The target is the GAF domain of the glycerol metabolism operon regulatory protein from Citrobacter freundii, and the binder is a minibinder of 70 residues.

Target sequence: ALLTIAQAALEDAWEFMDGRPCALLILDESACILSRCGDPQTVEQLAELGFRDGSYCAESIIGSCALSLATMPGQPTKTSGDQHFKQALHPWSFCSTPVFDNHGRLFGSISLCCLVEHECVSDLSLTLAIAREVGNSL

Starting binder sequence: MSEELKKLIVKLIKEDKRFRGIKDDDEIVDVAYDALDEVNTLDDIKSESDLKSWLRPIKYAVKVHLRRKQ

This is the structural model for those sequences.
Amino acid sequence: ALLTIAQAALEDAWEFMDGRPCALLILDESACILSRCGDPQTVEQLAELGFRDGSYCAESIIGSCALSLATMPGQPTKTSGDQHFKQALHPWSFCSTPVFDNHGRLFGSISLCCLVEHECVSDLSLTLAIAREVGNSL
Amino acid sequence: MSEELKKLIVKLIKEDKRFRGIKDDDEIVDVAYDALDEVNTLDDIKSESDLKSWLRPIKYAVKVHLRRKQ
């Protein structure tokens, strides 16, 4: 249910990105990547860093990153640049928001990823809007 | 919120052909205000440039709103 609903919401959001070099990710409650979409080059760059379907993004694995923090402790988080423990992530910006259903149950998270030079001030709020729509549909 | 900001929101949203057919300008403004207020950004919008940096979340919110009306 999470994946199907979230994929539809990401399609809506991607429409307004107008080809922006970014990727949108769906993670489950264990910070496992379930699906990725967005700019094909950006998606491939992230895949080369190990961010593929089935990859775990827990803090114990990748260090401090919004991908790990959005589901543990479970709040909207942005991390960028030298905030990341891993040097390979220093060029990157991540905005992630947890997905809760109407009963407060955590189902996963929605993330927007891009190189720092392409980050936008509104990125976290976009993940909030997407995560809210997904949660309301669960 | 100033009347100038309301007019600017409508102008920028309707520049996108995907939203040009919306007849109720107050509806657009209400959705945009809710989206900006949710992230405590409404008071931070001082210019057209500020508003443009927030258009993607606003456009997403408007699209979701219109889909729910179908």

Structures and binding effects alike are computed from models here, and none of them has been tested in the lab.

Round 1 changes one residue on the binder's third helix, valine 64 to glutamine. In the starting design, which is the first working design, Val64 rests against the target's Glu133. How would you classify the effect of this mutation on binding: increased, decreased or unchanged?

Prediction: Unchanged. The two designs come out about level, so the working design keeps Val64. In the model, Gln64 still lies against Glu133 and adds a hydrogen bond to the target's Asp12. A polar, uncharged side chain plausibly sits well beside two acidic residues, but the contacts don't show why the extra bond brings no predicted gain.

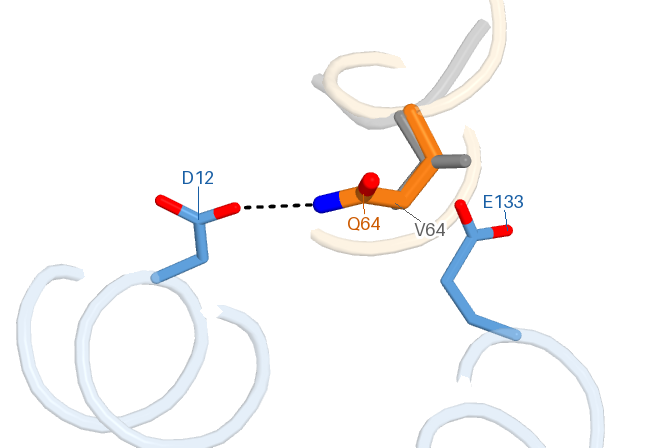
Valine 64 to glutamine on the binder, with the target's Asp12 and Glu133; the old side chain is gray, the new one orange and the target's residues blue. Each close-up shows one of several predicted models, with close polar atoms joined by dashes; the description keeps to bonds found in a majority of the models.

Round 2 makes two mutations on the same helix: tryptophan 54 to tyrosine and arginine 67 to lysine. Trp54 lies against the target's Val121, Ser122 and Ser125, while Arg67 forms salt bridges with the target's Asp12 and Glu133. Real talk: is this pair bad news for binding?

Prediction: No, good news, as binding is expected to rise. Both mutations join the working design. Tyr54 covers the same three target residues as the tryptophan did, and Lys67 keeps the salt bridge to Asp12 but gives up the one to Glu133. Nearby, the binder's Val39 now reaches the target's Leu128 and Tyr60 reaches Glu133, while Arg18 loses a salt bridge to the target's Asp18. The likely common thread is that each replacement keeps the character of the old side chain, aromatic in one case and positive in the other. Which of the two helps can't be told from this round.

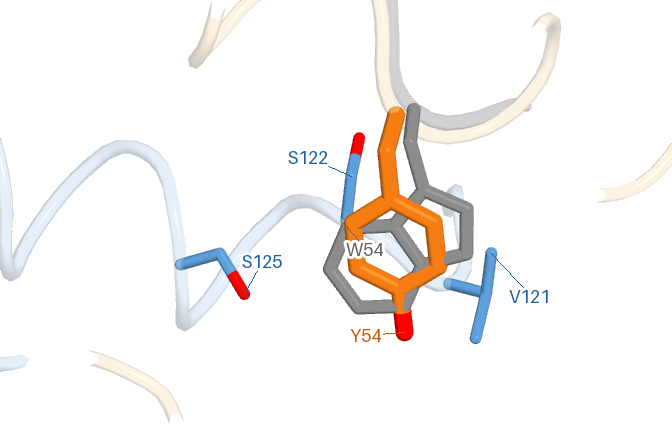
Tryptophan 54 to tyrosine on the binder, beside the target's Val121, Ser122 and Ser125.

Round 3 pairs tyrosine 60 to arginine with arginine 68 to glutamine, both on the third helix. Tyr60 sits against a broad patch of the target: Asp12, Ala13, Leu126, Ala129, Ile130 and Glu133. Arg68 forms a salt bridge with Glu133. Does this double mutation leave binding intact?

Prediction: No, it impairs binding severely, and the working design stays as it was. The model can't settle on a trustworthy placement for the changed binder, so there are no new contacts to read. One plausible reason is that a charged arginine fits poorly where an aromatic ring was covering alanine, leucine and isoleucine. The lost charge at 68 may also contribute, and the two aren't separated.

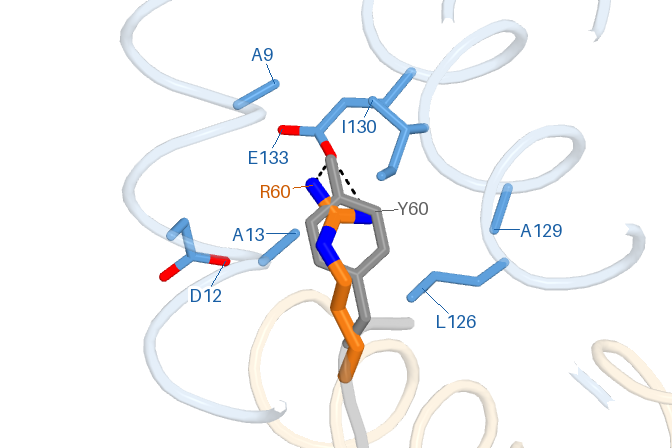
Tyrosine 60 to arginine on the binder, with the target's Ala9, Asp12, Ala13, Leu126, Ala129, Ile130 and Glu133.

Round 4 returns to position 67 with a single mutation, lysine 67 to tyrosine. In the working design, Lys67 holds a salt bridge to the target's Asp12. Is binding increased, decreased or unchanged?

Prediction: Decreased. Lys67 stays. Tyr67 finds no lasting contact with the target at all. Tyrosine carries no positive charge to pair with Asp12, and that loss is the simplest explanation for the predicted drop.

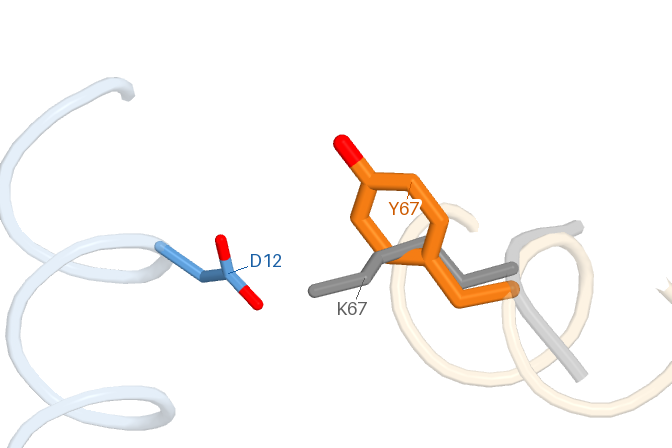
Lysine 67 to tyrosine on the binder, facing the target's Asp12.

Round 5 combines arginine 18 to lysine, in a binder loop, with serine 53 to leucine, on the third helix. Arg18 is busy: its side chain hydrogen-bonds to the backbone of the target's Glu15, forms a salt bridge with that same residue, and lies against Glu15 and Phe16. Ser53 contributes a hydrogen bond from its own backbone to the target's Ser122. Real talk, are these two mutations bad news?

Prediction: Yes, binding is expected to suffer, and neither mutation is kept. Lys18 retains only its contact with Phe16. Leu53 keeps the backbone hydrogen bond and adds contact with the target's Val121. The visible losses are all at position 18, so suspicion falls there: lysine has the same charge as arginine but fewer groups for hydrogen bonding. The round doesn't test either mutation alone.

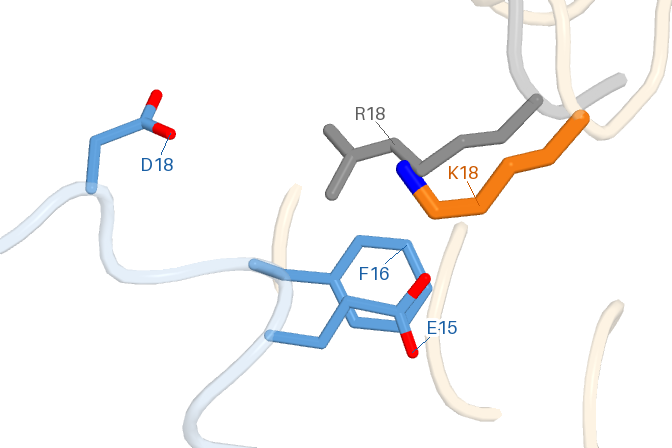
Arginine 18 to lysine on the binder, near the target's Glu15, Phe16 and Asp18.

Round 6 makes phenylalanine 19 to leucine, in the loop, together with tyrosine 60 to threonine. Phe19 lies against the target's Phe16. Tyr60 still covers Asp12, Ala13, Leu126, Ala129, Ile130 and Glu133. Does the pair leave binding intact?

Prediction: No, binding is impaired, and the working design is unchanged. Leu19 holds on to Phe16, but Thr60 touches only Ala13 and Leu126. Around them, the binder's Thr41 gains a hydrogen bond to the target's Ser125 and Lys67 settles against Asp12, while Arg18 loses its salt bridge to Glu15, Lys63 loses one to Asp12, and Val39 leaves Ser125. Threonine is probably too small to cover what the tyrosine ring covered, though the mutation at 19 is mixed into the result.

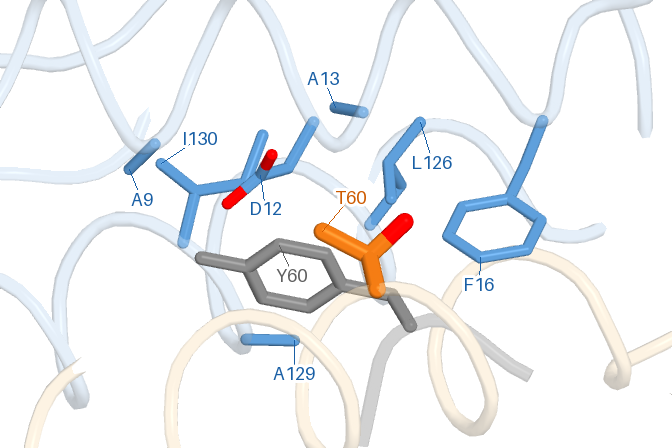
Tyrosine 60 to threonine on the binder, with the target's Ala9, Asp12, Ala13, Phe16, Leu126, Ala129 and Ile130.

Round 7 changes position 60 alone, tyrosine 60 to phenylalanine. The tyrosine has the same broad set of target neighbors as before, and none of its contacts is a hydrogen bond. Classify the effect on binding: increased, decreased or unchanged?

Prediction: Increased. Phe60 enters the working design. It lies against Ala9, Asp12, Ala13, Ala129, Ile130 and Glu133, picking up Ala9 and letting go of Leu126. The mutation removes only a hydroxyl group, so a likely reason is that a fully nonpolar ring suits this alanine- and isoleucine-lined patch better.

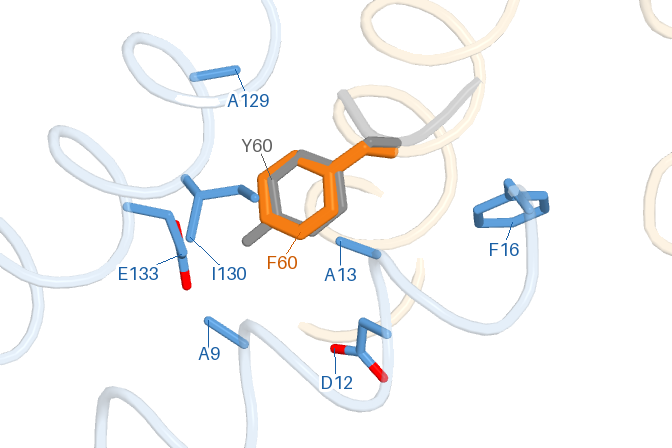
Tyrosine 60 to phenylalanine on the binder, with the target's Ala9, Asp12, Ala13, Phe16, Ala129, Ile130 and Glu133.

Round 8 tries phenylalanine 19 to leucine again, now alongside phenylalanine 60 to histidine. Phe19 rests on the target's Phe16, and Phe60 has the neighbors just described. Real talk: bad news for binding?

Prediction: Yes, and badly so, with a large expected loss. The working design keeps both phenylalanines. Leu19 still meets Phe16. His60 gains a hydrogen bond to Glu133 and touches Leu126, but loses Ala9 and Asp12. Elsewhere Arg18 loses its salt bridge to Glu15, Pro57 its contact with Ser125, and Lys63 its contact with Asp12. Histidine is aromatic but more polar than phenylalanine, which may be a poor trade against a mostly nonpolar patch, even with a new hydrogen bond. The companion mutation leaves some doubt.

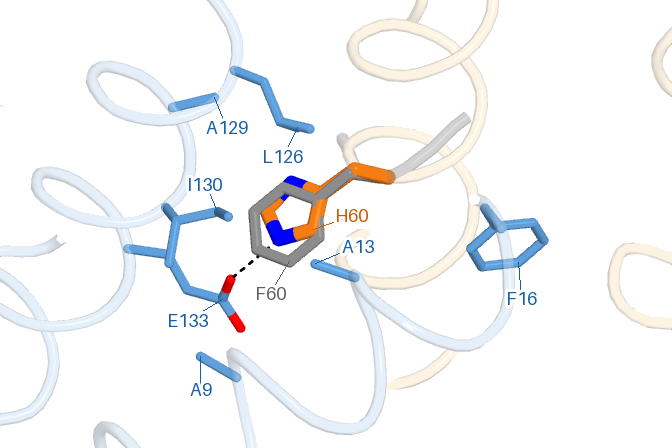
Phenylalanine 60 to histidine on the binder, with the target's Ala9, Ala13, Phe16, Leu126, Ala129, Ile130 and Glu133.

Round 9 joins serine 53 to arginine with phenylalanine 60 to isoleucine. Ser53 gives its backbone hydrogen bond to the target's Ser122, and Phe60 fills the patch around Ala9, Ala13, Ala129 and Ile130, with Asp12 and Glu133 at hand. Does binding stay intact?

Prediction: No, it is strongly impaired, so neither mutation is carried forward. Again the model offers no reliable placement, and so no contacts to compare. Isoleucine is nonpolar but lacks an aromatic ring, and arginine is far larger than serine. Either could be the problem, and nothing here decides between them.

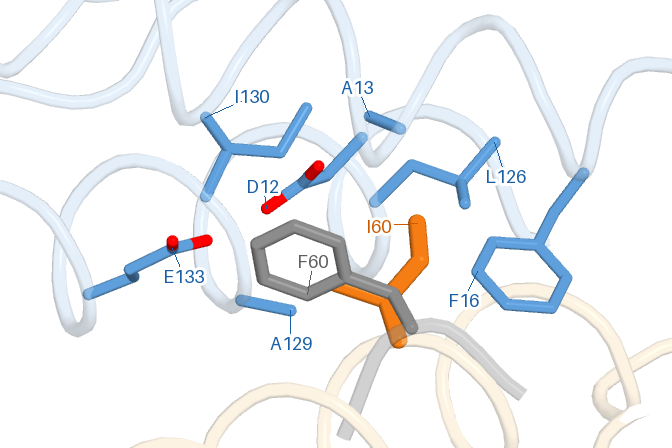
Phenylalanine 60 to isoleucine on the binder, with the target's Asp12, Ala13, Phe16, Leu126, Ala129, Ile130 and Glu133.

Round 10 pairs arginine 18 to methionine with valine 64 to threonine. In the current working design, Arg18 hydrogen-bonds to the backbone of Glu15, lies against Glu15 and Phe16, and forms salt bridges with Glu15 and Asp18, all on the target. Val64 touches Glu133. Is binding increased, decreased or unchanged?

Prediction: Decreased. Arg18 and Val64 remain. Met18 keeps only Phe16, Thr64 keeps Glu133, and the binder's Arg56 newly touches Phe16. Methionine has no charge to offer the two acidic residues, which probably accounts for much of the drop, although threonine's share is unknown.

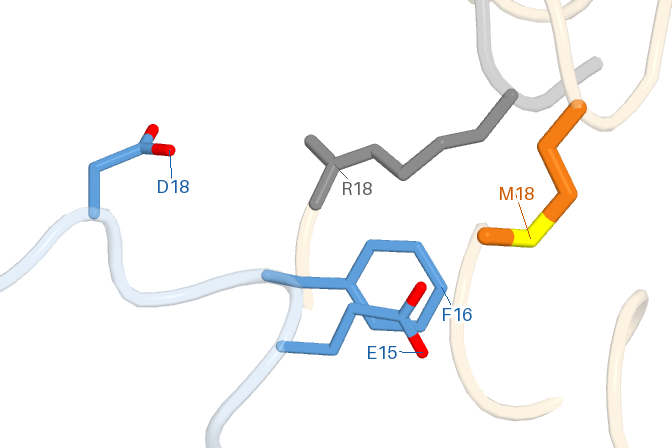
Arginine 18 to methionine on the binder, near the target's Glu15, Phe16 and Asp18.

Round 11 is a single mutation on the third helix, arginine 56 to alanine. The side chain of Arg56 hydrogen-bonds to the backbone of the target's Phe16 and lies against Met17, but it also sits close to the target's Arg20, which has the same charge. Real talk, is trimming it back bad news?

Prediction: No, it's neutral news, with binding expected to hold about level. The working design keeps Arg56. Ala56 makes only faint contact with Phe16, Met17 and Leu126. Perhaps losing the hydrogen bond is offset by relief from the repulsion between two positive charges.

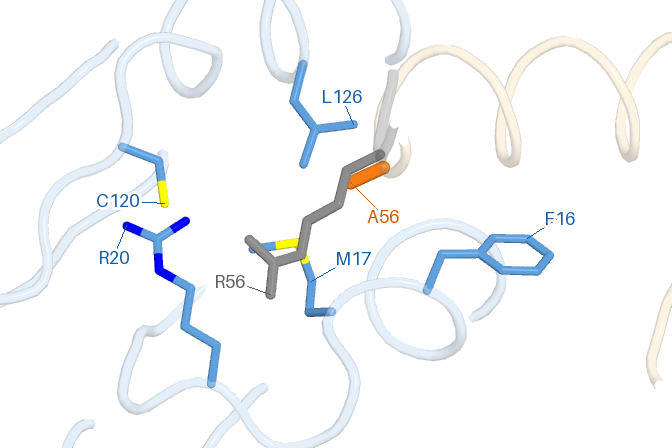
Arginine 56 to alanine on the binder, with the target's Phe16, Met17, Arg20, Cys120 and Leu126.

Round 12 tests phenylalanine 19 to leucine by itself. Phe19 lies against the target's Phe16, as it has throughout. Does the mutation leave binding intact?

Prediction: Yes, and it improves it. Leu19 joins the working design. It still rests on Phe16, while Arg18 loses its salt bridge to Glu15 and Lys63 loses its own to Asp12. Those contacts don't explain a gain. What the round does show is that leucine is favorable here when Phe60 is left in place.

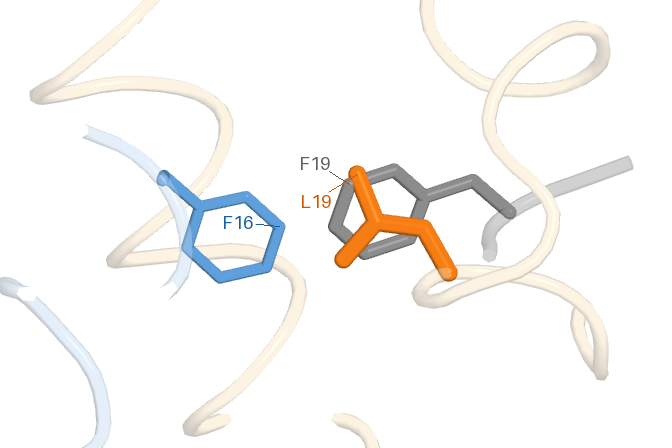
Phenylalanine 19 to leucine on the binder, against the target's Phe16.

Round 13 combines proline 57 to valine with valine 64 to glutamine. Pro57 sits against the target's Ser122, Ser125 and Leu126, and Val64 against Glu133. Classify the effect: increased, decreased or unchanged?

Prediction: Increased. Both mutations are carried forward. Val57 keeps Ser125 and Leu126 but leaves Ser122. Gln64 again hydrogen-bonds to Asp12 while lying against Glu133. Phe60 loses contact with Leu126, and Lys63 its salt bridge to Glu15. Since glutamine 64 alone was neutral in the starting design, valine 57 may be the larger contributor, but the background has changed since then and the pair could also work together.

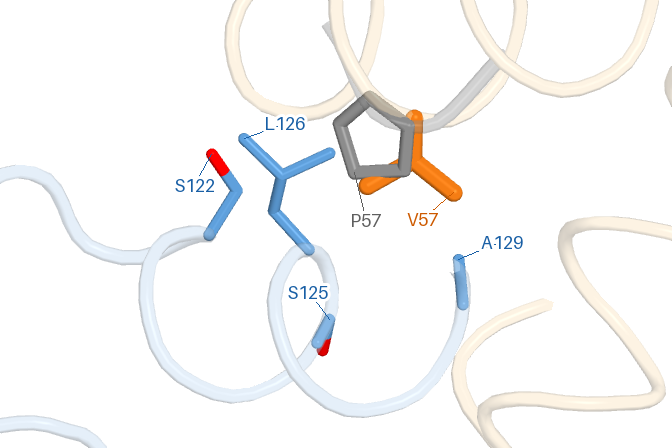
Proline 57 to valine on the binder, with the target's Ser122, Ser125, Leu126 and Ala129.

Round 14 moves to the second helix, glutamate 38 to glutamine. Glu38 makes a hydrogen bond from its backbone to the target's Arg132 and lies against that residue. Real talk: bad news for binding?

Prediction: No, neutral news again, and Glu38 stays. Gln38 keeps only a faint touch on Arg132. The working design shows no salt bridge at this spot, which may be why giving up the negative charge costs so little.

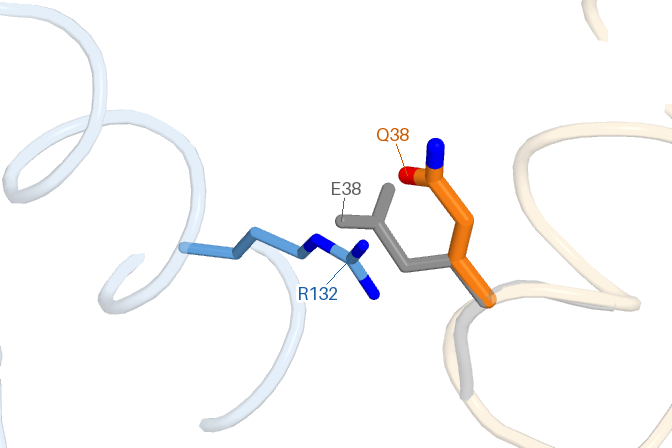
Glutamate 38 to glutamine on the binder, beside the target's Arg132.

Round 15 makes serine 49 to lysine and serine 53 to glutamate, both on the third helix. Ser49 has no lasting contact with the target; Ser53 has its backbone hydrogen bond to Ser122. Does the pair leave binding intact?

Prediction: Yes, essentially untouched, and the working design keeps both serines. Lys49 also makes no lasting contact. Glu53 retains the backbone hydrogen bond and adds contact with Val121. Preserving that bond fits a neutral result.

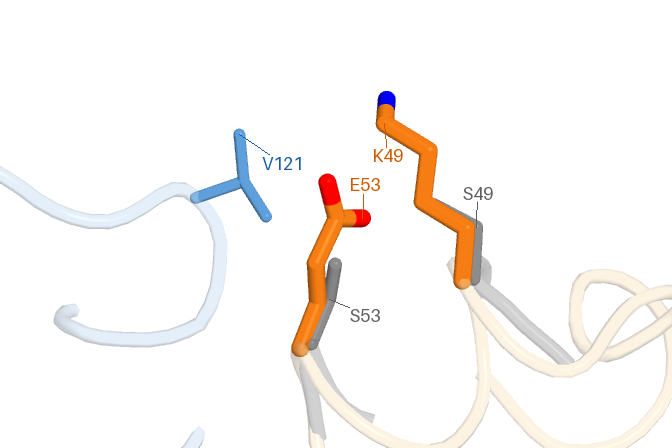
Serine 53 to glutamate and serine 49 to lysine on the binder, with the target's Val121.

Round 16 repeats glutamate 38 to glutamine and adds aspartate 44 to lysine in a loop. Glu38 has its backbone hydrogen bond and contact with Arg132, while Asp44 has no lasting contact with the target. Is binding increased, decreased or unchanged?

Prediction: Unchanged. Neither mutation is adopted. Gln38 still lies against Arg132 without the backbone hydrogen bond, and Lys44 touches nothing steadily. A residue away from the interface would be expected to matter little, even when its charge is reversed.

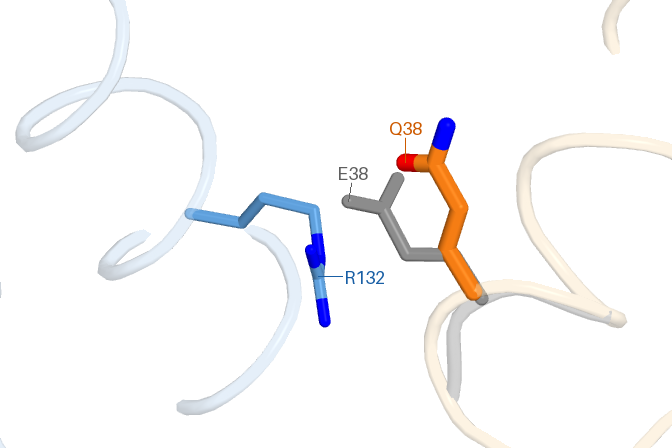
Glutamate 38 to glutamine on the binder, beside the target's Arg132.

The best design overall is therefore the one set in round 13, predicted to bind far better than the start. It carries leucine 19, tyrosine 54, valine 57, phenylalanine 60, glutamine 64 and lysine 67.

Final binder sequence: MSEELKKLIVKLIKEDKRLRGIKDDDEIVDVAYDALDEVNTLDDIKSESDLKSYLRVIKFAVKQHLKRKQ

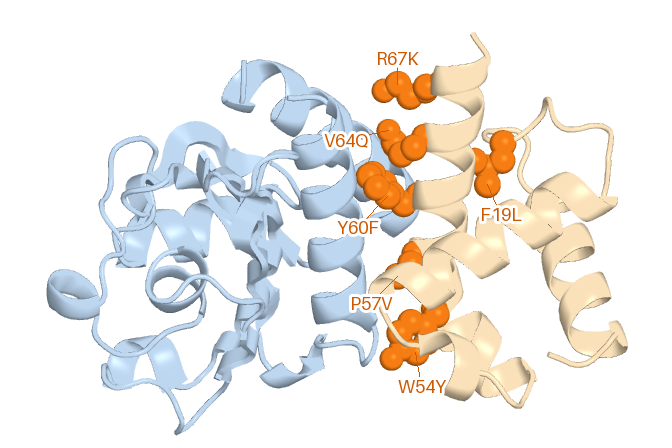
The whole final complex, with the target in pale blue, the binder in pale orange and the side chains that differ from the start as orange spheres.

What does this target want from a binder? Above all, the predictions favor a nonpolar aromatic ring at position 60, against Ala9, Ala13, Ala129 and Ile130. Phenylalanine beats tyrosine in a clean test. Arginine, threonine, histidine and isoleucine all appear in losing rounds, though always with a companion mutation.

Around that center, the target's acidic residues call for positive charge. Lysine at 67 pairs with Asp12, and tyrosine there is predicted to be worse. Arginine at 18 serves Glu15, Phe16 and Asp18; lysine and methionine both come with losses, again in company. At 19, leucine is favored over phenylalanine against Phe16, for reasons the contacts don't reveal.

Valine at 57 and tyrosine at 54 look suitable beside the serines and nonpolar residues of the target's other helix and the loop before it, but neither was tested alone. Position 64 accepts glutamine, 56 accepts alanine and 38 accepts glutamine with little predicted change. At 53, glutamate is tolerated alongside lysine 49, while leucine and arginine appear only in losing pairs. The main things to avoid are polar, charged or small side chains at 60, and the loss of positive charge at 18 or 67.